# Mutations at a nanobody interface with a Chloroflexota peptidase domain

The starting design is a nanobody (VHH) modelled against a peptidase A2 domain-containing protein from Chloroflexota. All structures and binding effects described here come from prediction rather than measurement.

Target: MSTYDTTYDPPAPVLDVTVTSVVNRRRSLRALLDTGSDITAIPHSLMERLQLYPIGRLQLEDVEATTRMVLTYAVQLTIGDLSIPRLEVILTGLDFAVIGRDVLNRLYLLLNGPELDFHLETTPFLSPKDPNVD

Starting nanobody: EVQLVESGGGLVQPGGSLRLSCAASGFTESVYYESWVRQAPGKGLEWVSYISESGGYINYADSVKGRFTISRDNSKNTLYLQMNSLRAEDTASYYCARLFGGPIPYVVWGQGTLVTVSS

A model of the two together, with the target as the first chain:
Amino acid sequence: MSTYDTTYDPPAPVLDVTVTSVVNRRRSLRALLDTGSDITAIPHSLMERLQLYPIGRLQLEDVEATTRMVLTYAVQLTIGDLSIPRLEVILTGLDFAVIGRDVLNRLYLLLNGPELDFHLETTPFLSPKDPNVD
Amino acid sequence: EVQLVESGGGLVQPGGSLRLSCAASGFTESVYYESWVRQAPGKGLEWVSYISESGGYINYADSVKGRFTISRDNSKNTLYLQMNSLRAEDTASYYCARLFGGPIPYVVWGQGTLVTVSS
Repeated sequence: MSTYDTTYDPPAPVLDVTVTSVVNRRRSLRALLDTGSDITAIPHSLMERLQLYPIGRLQLEDVEATTRMVLTYAVQLTIGDLSIPRLEVILTGLDFAVIGRDVLNRLYLLLNGPELDFHLETTPFLSPKDPNVD
Repeated sequence: EVQLVESGGGLVQPGGSLRLSCAASGFTESVYYESWVRQAPGKGLEWVSYISESGGYINYADSVKGRFTISRDNSKNTLYLQMNSLRAEDTASYYCARLFGGPIPYVVWGQGTLVTVSS
């Protein structure tokens, strides 16, 4: 169980993640869980710190249907108990990471907004062997 | 309007040298990095070199280290790529690119300049 970060307005499901480059440089940072994002993004400031270089490109369309060419980068992402050895990410101008559906679809997420807490697990919240699981 | 214009490409023999230029105009946004990118015929894009705006951070692809040098003349708003000891595998269209900031950083490309290394 994790508590929403109340420094956001409104409060948001945020946790620490670790990003590791192909040259084994790493940084831990705050990450927002965002079901509205297709692809995970990391702060552009990590390019120099992690010695990132682009491995691809893609076109992104924003909510106003404007498209932009963006570059993609390969990283290892560690989030909770999940480690993804090669994740293709984009950059953000924000100072925190945004965890998109490319990662979240590999996890079980429960957002308990009324209590401002959340659960992020690698196993289902319910099991046929345990009918009392929350 | 942002415009990037490359020049300096051409035909050169192996072992030769070329200097590429990229003149920039119309920029109003912060630039995070300036770079050279190449695309060999029938191949994907390969990032050749980067230079940061603020930190003097310079990085090269392993395939060009020791042979290519990126530099910038801020008074002319021009990015350069000095290419020495050219090889046949360096044959490609060379593009300059700028990575702009914002909520989602994005790249703007020039038109490219063709470099052909052949005897």

With each chain numbered sequentially, the nanobody's Tyr32, Tyr33 (CDR1) and Tyr57 (CDR2) meet the target's helical His44, Met47 and Glu48, respectively. Its Tyr50 touches target Met47 and Tyr53, while framework Leu45 and Trp47 reach target Arg57, Pro54 and Leu71. CDR3 lies along the target's strands, with backbone hydrogen bonds from Pro103 to target Gly93 and from Val107 to target Met69. Every mutation is made in the nanobody, on the current lead.

## Glycine 102 to arginine

Relative to the starting design, this mutation is likely detrimental to binding. Gly102 in CDR3 grazes target Gly93, and the arginine design cannot be placed reliably. The loop may need glycine's small size or flexibility.

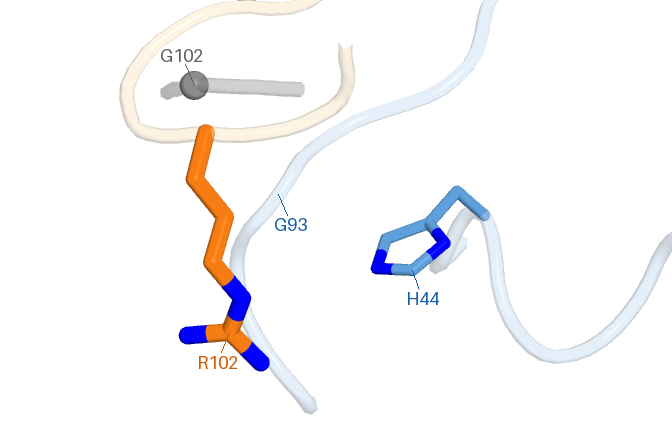
Glycine 102 to arginine, overlaid on the earlier pose near His44 and Gly93, with the old side chain gray, the new orange and target residues blue. Dashes in these pictures mark polar contacts in a single prediction; some don't hold up in repeat predictions, and the text doesn't count them.

## Tyrosine 33 to isoleucine

My read on Ile33 is a probable loss in predicted affinity. Tyr33 rests against target Met47, whereas isoleucine leaves the pose uncertain. A shorter, branched side chain may replace the ring poorly.

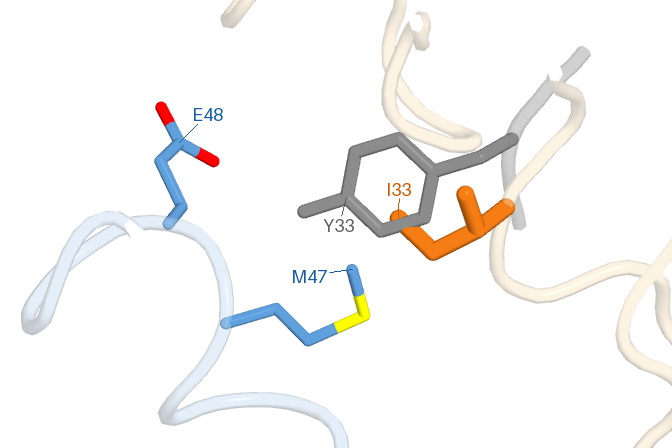
Tyrosine 33 to isoleucine, with target Met47 and Glu48.

## Tyrosine 32 to aspartate and proline 103 to lysine

This form is predicted to perform worse than the current lead. Two charges replace the residues contacting target His44 and Gly93, and no dependable pose emerges. Either mutation could be responsible.

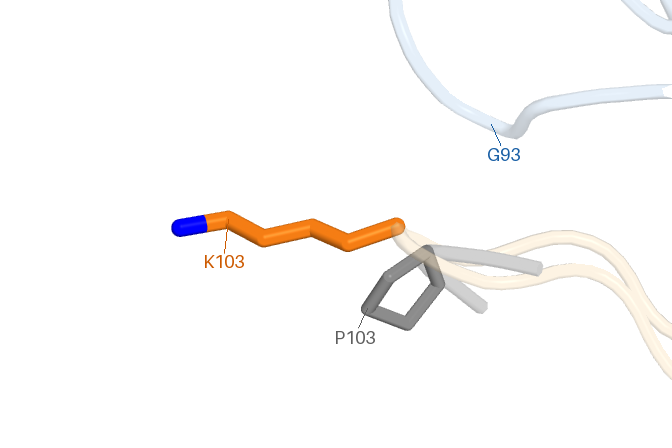
Proline 103 to lysine, with target Gly93.

## Tyrosine 32 to histidine

His32 is likely to weaken binding relative to the current lead. Its smaller, more polar ring may substitute poorly for tyrosine against target His44, although the model is too uncertain to show this.

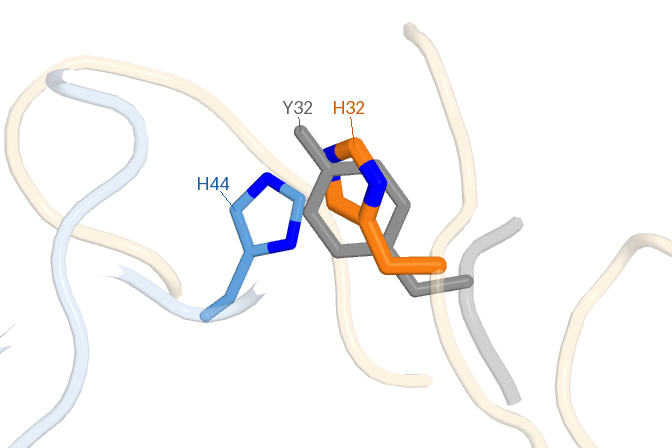
Tyrosine 32 to histidine, with target His44.

## Valine 31 to aspartate

Asp31 probably makes no real difference to predicted affinity. Val31 in CDR1 has no consistent target contact to lose, though the new pose is unresolved. The starting design remains the lead.

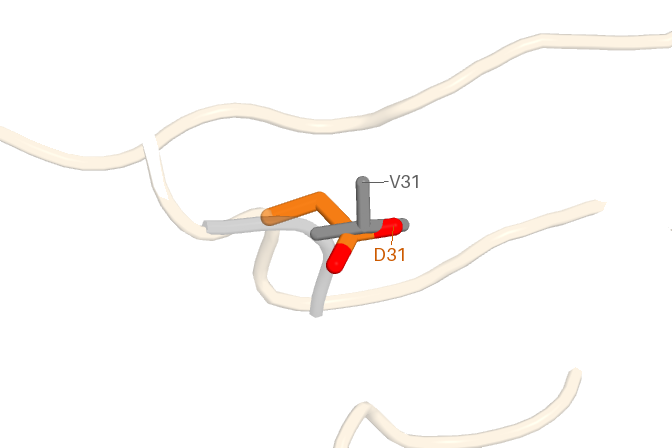
Valine 31 to aspartate, with no target residue close enough to draw.

## Tyrosine 50 to threonine and leucine 99 to glutamate

Against the target, this form is predicted to outperform the current lead. Tyr50's packing with target Met47 and Tyr53 gives way to light threonine contacts with Met47 and Pro54. In CDR3, Leu99 only skims the target, but Glu99 hydrogen-bonds to target Tyr73, whose hydroxyl suits a carboxylate partner.

Binder Tyr33 and Tyr57 also gain hydrogen bonds to the backbone of target His44 and Leu52, respectively, suggesting a closer fit. The two mutations cannot be credited separately, and both are carried forward.

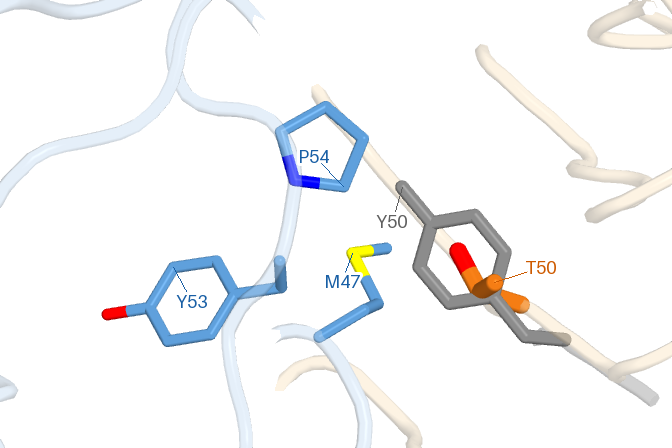
Tyrosine 50 to threonine, with target Met47, Tyr53 and Pro54.

## Tyrosine 32 to asparagine and valine 107 to proline

This pair is likely to be severely detrimental to binding. In the current lead, Tyr32 hydrogen-bonds to target His44, while Val107 pairs with the backbone of target Met69 and touches Val70 and Leu71. The new design has no reliable pose. Proline lacks an amide hydrogen and could disrupt strand pairing, but Asn32 may contribute too.

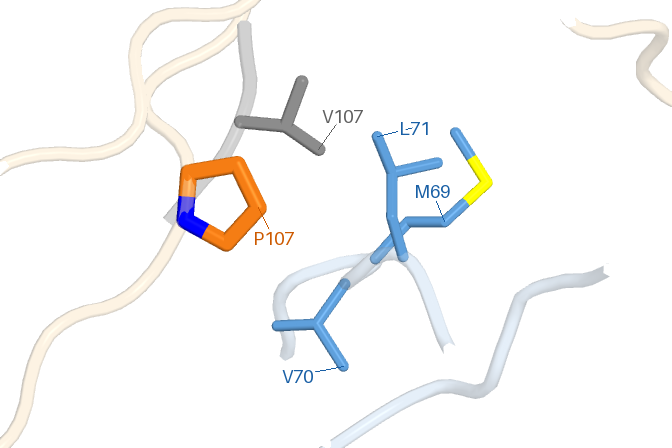
Valine 107 to proline, with target Met69, Val70 and Leu71.

## Glycine 101 to isoleucine

My read on Ile101 is a large gain in predicted affinity. Gly101 makes no lasting contact, whereas isoleucine nestles against target His44, Leu91 and Thr92, plausibly filling a gap between helix and strand with nonpolar surface.

Binder Tyr33 gains another hydrogen bond to target His44, and Asn59 and Glu99 bond to the backbone of target Gln51 and Leu71, respectively. Binder Tyr32 stops packing against His44, so that contact appears dispensable here. This design becomes the current lead.

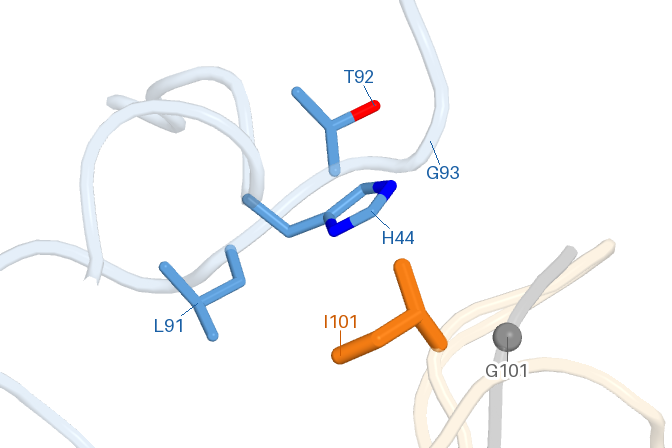
Glycine 101 to isoleucine, with target His44, Leu91, Thr92 and Gly93.

## Serine 30 to lysine and glycine 56 to serine

This form is expected to bind less well than the current lead. Position 30 stays off the interface, while Ser56 turns a faint contact with target Glu48 into a hydrogen bond. Other contacts appear, but binder Tyr33 loses its packing against target His44, and Glu99 its bond to target Leu71. These losses may outweigh the gains.

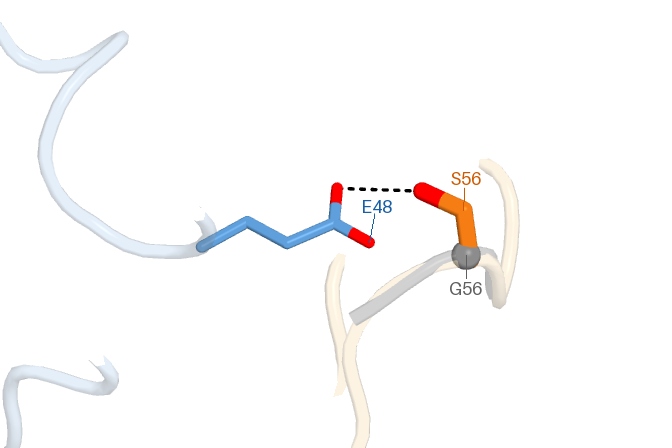
Glycine 56 to serine, with target Glu48.

## Threonine 50 to serine

Relative to the current lead, Ser50 is likely detrimental to binding. It keeps threonine's light contact with target Pro54 but loses Met47, suggesting that threonine's methyl group usefully occupies this nonpolar space.

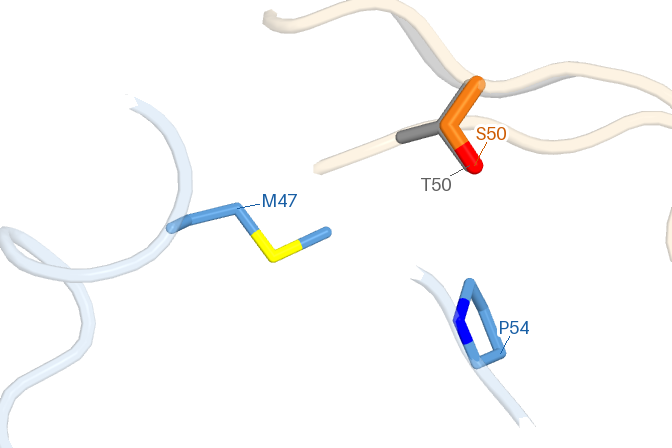
Threonine 50 to serine, with target Met47 and Pro54.

## Tyrosine 33 to tryptophan and proline 105 to tyrosine

Together these probably bring a large loss in predicted affinity. Trp33 keeps contact with target His44 and Met47 but loses the bond to the His44 backbone. Tyr105 retains proline's contact with target Val70, reaches Leu91, and hydrogen-bonds with Arg68 and Leu71. However, binder Tyr57 and Asn59 lose their contacts with target Gln51, and Glu99 its bond to Leu71. The added bulk may unsettle the wider interface.

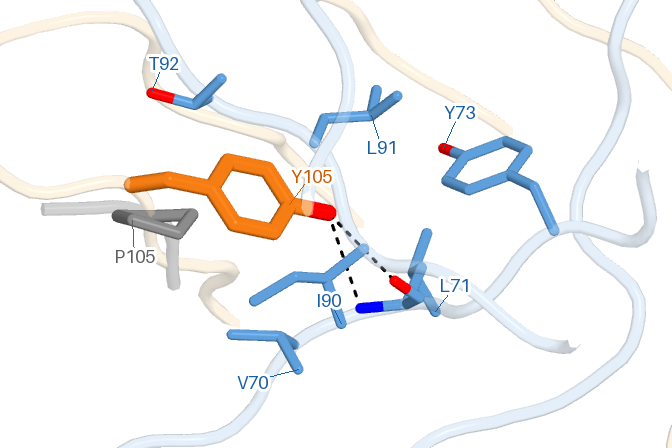
Proline 105 to tyrosine, with target Val70, Leu71, Tyr73 and Leu91.

## Tyrosine 33 to tryptophan and tyrosine 106 to leucine

This form is predicted to perform far worse than the current lead. It removes both the hydroxyl beside target His44 and the ring lying against target Arg68, and its placement is uncertain. Both Trp33 designs fare badly, which casts suspicion on tryptophan without isolating it.

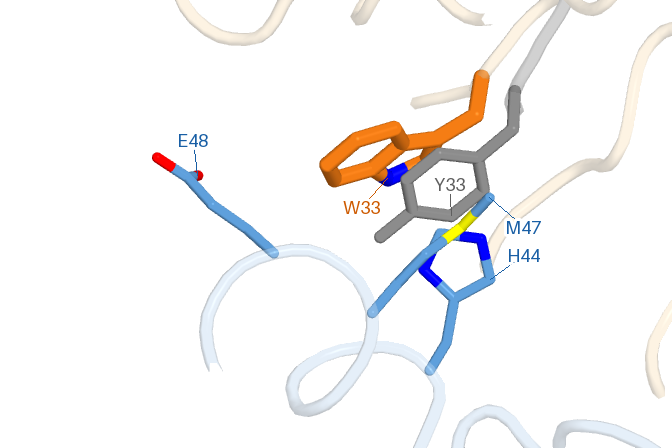
Tyrosine 33 to tryptophan, with target His44, Met47 and Glu48.

## Serine 35 to methionine, glutamate 99 to tryptophan and tyrosine 106 to leucine

This combination is likely to harm binding greatly. Methionine enlarges a residue that brushes target Pro54, tryptophan replaces the glutamate bonded to target Leu71 and Tyr73, and leucine removes the ring against target Arg68. Crowding and lost hydrogen bonds are both plausible, but no trustworthy pose distinguishes them.

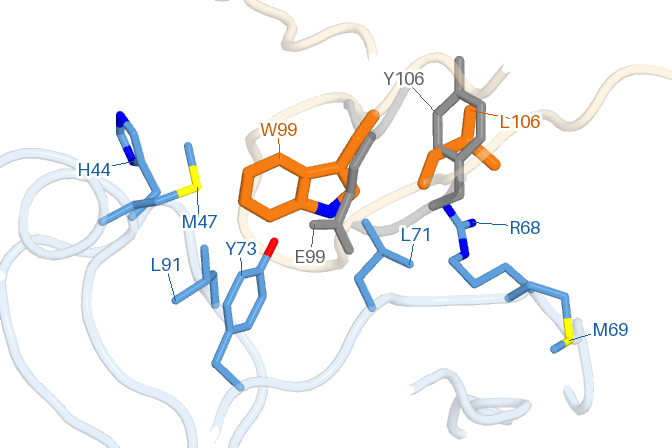
Glutamate 99 to tryptophan and tyrosine 106 to leucine, with target residues including Arg68, Leu71 and Tyr73.

## Valine 31 to asparagine, threonine 50 to tyrosine and phenylalanine 100 to valine

My read is a steep loss in predicted affinity. Asn31 hydrogen-bonds to target His44, which valine only grazes. Tyr50 presses more closely than threonine against target Met47 and Pro54 and bonds to Tyr73, while position 100 makes no sustained contact in either form. These added contacts do not explain the loss.

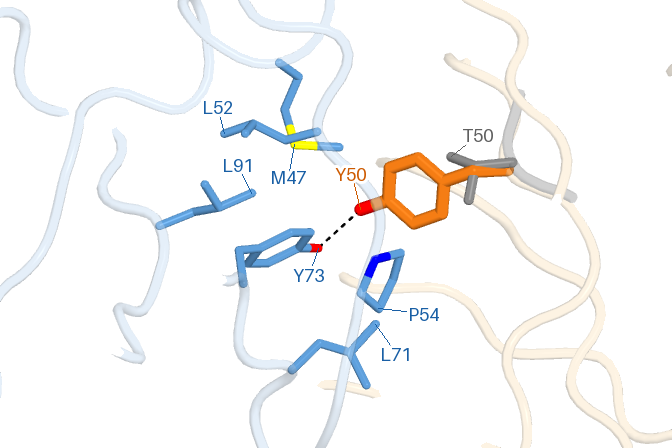
Threonine 50 to tyrosine, with target residues including Met47, Pro54 and Tyr73.

## Proline 103 to isoleucine

The Ile103 form is predicted to perform on a par with the current lead. Pro103 by now has no stable target contact. Isoleucine touches target Leu94 and bonds through its backbone to Thr92, but these gains may be offset by losing proline's rigidity. The mutation is not retained.

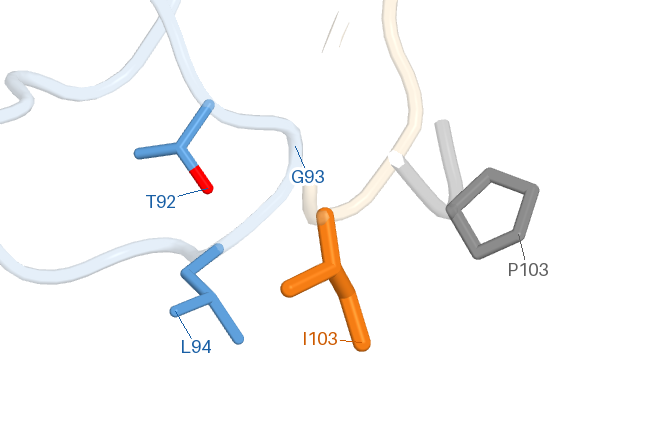
Proline 103 to isoleucine, with the old binder overlaid on the new pose beside target Thr92, Gly93 and Leu94.

## Valine 31 to proline, glycine 56 to serine and phenylalanine 100 to valine

Relative to the current lead, this combination is likely beneficial for binding. Pro31 sits more firmly than valine against target His44, Ser56 again hydrogen-bonds to target Glu48, and position 100 stays clear. Binder Pro105 also gains a backbone hydrogen bond to target Arg68. All three mutations are kept. Ser56 and Val100 each also occur in a poorer design, so their value may depend on context, and Pro31 is not tested alone.

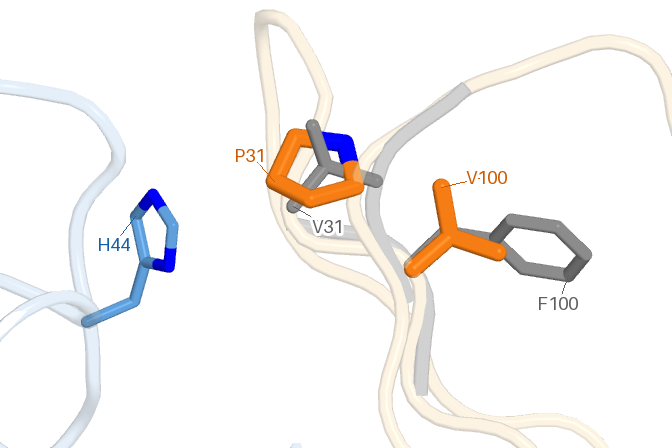
Valine 31 to proline and phenylalanine 100 to valine, with target His44.

## The final design

This last design is the best overall, with a confidently modelled interface and much better predicted binding than the start. It carries Pro31, Thr50, Ser56, Glu99, Val100 and Ile101.

Final nanobody: EVQLVESGGGLVQPGGSLRLSCAASGFTESPYYESWVRQAPGKGLEWVSTISESGSYINYADSVKGRFTISRDNSKNTLYLQMNSLRAEDTASYYCAREVIGPIPYVVWGQGTLVTVSS

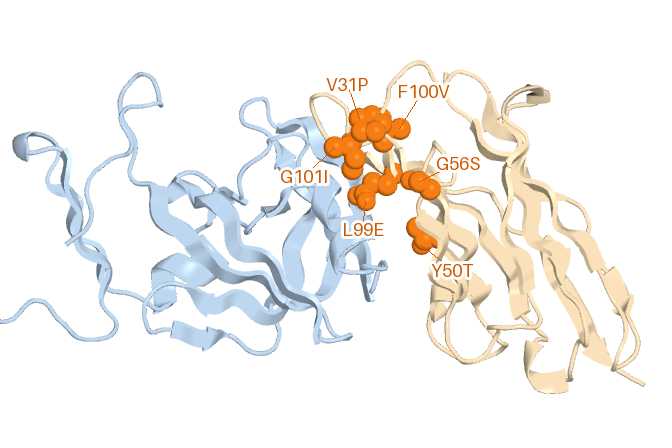
The final complex, with the target pale blue, the binder pale orange and side chains that differ from the start as orange spheres.

## What the target wants from a binder

The predictions favor a binder that spans the target's helix and neighboring strands. The clearest single gain comes from a branched, nonpolar side chain at binder position 101, against target His44 and Leu91. Along the helix, they favor Tyr33, which combines packing with hydrogen bonds, and the best design adds Pro31 beside target His44 and Ser56 beside Glu48. Binder Tyr57 and Asn59 secure the adjoining loop through its backbone.

Along the strands, the favored arrangement has Glu99 bonding to target Tyr73 and Leu71, Tyr106 against target Arg68, and Val107 pairing with the backbone of target Met69. Nearby, position 50 prefers threonine to serine.

The predictions argue against arginine at binder position 102, isoleucine at 33 and histidine at 32. More tentatively, because they appear only in combinations, they disfavor tryptophan at 33 or 99, leucine at 106, proline at 107 and a return to tyrosine at 50. New contacts alone do not ensure better predicted binding, particularly when established ones are lost.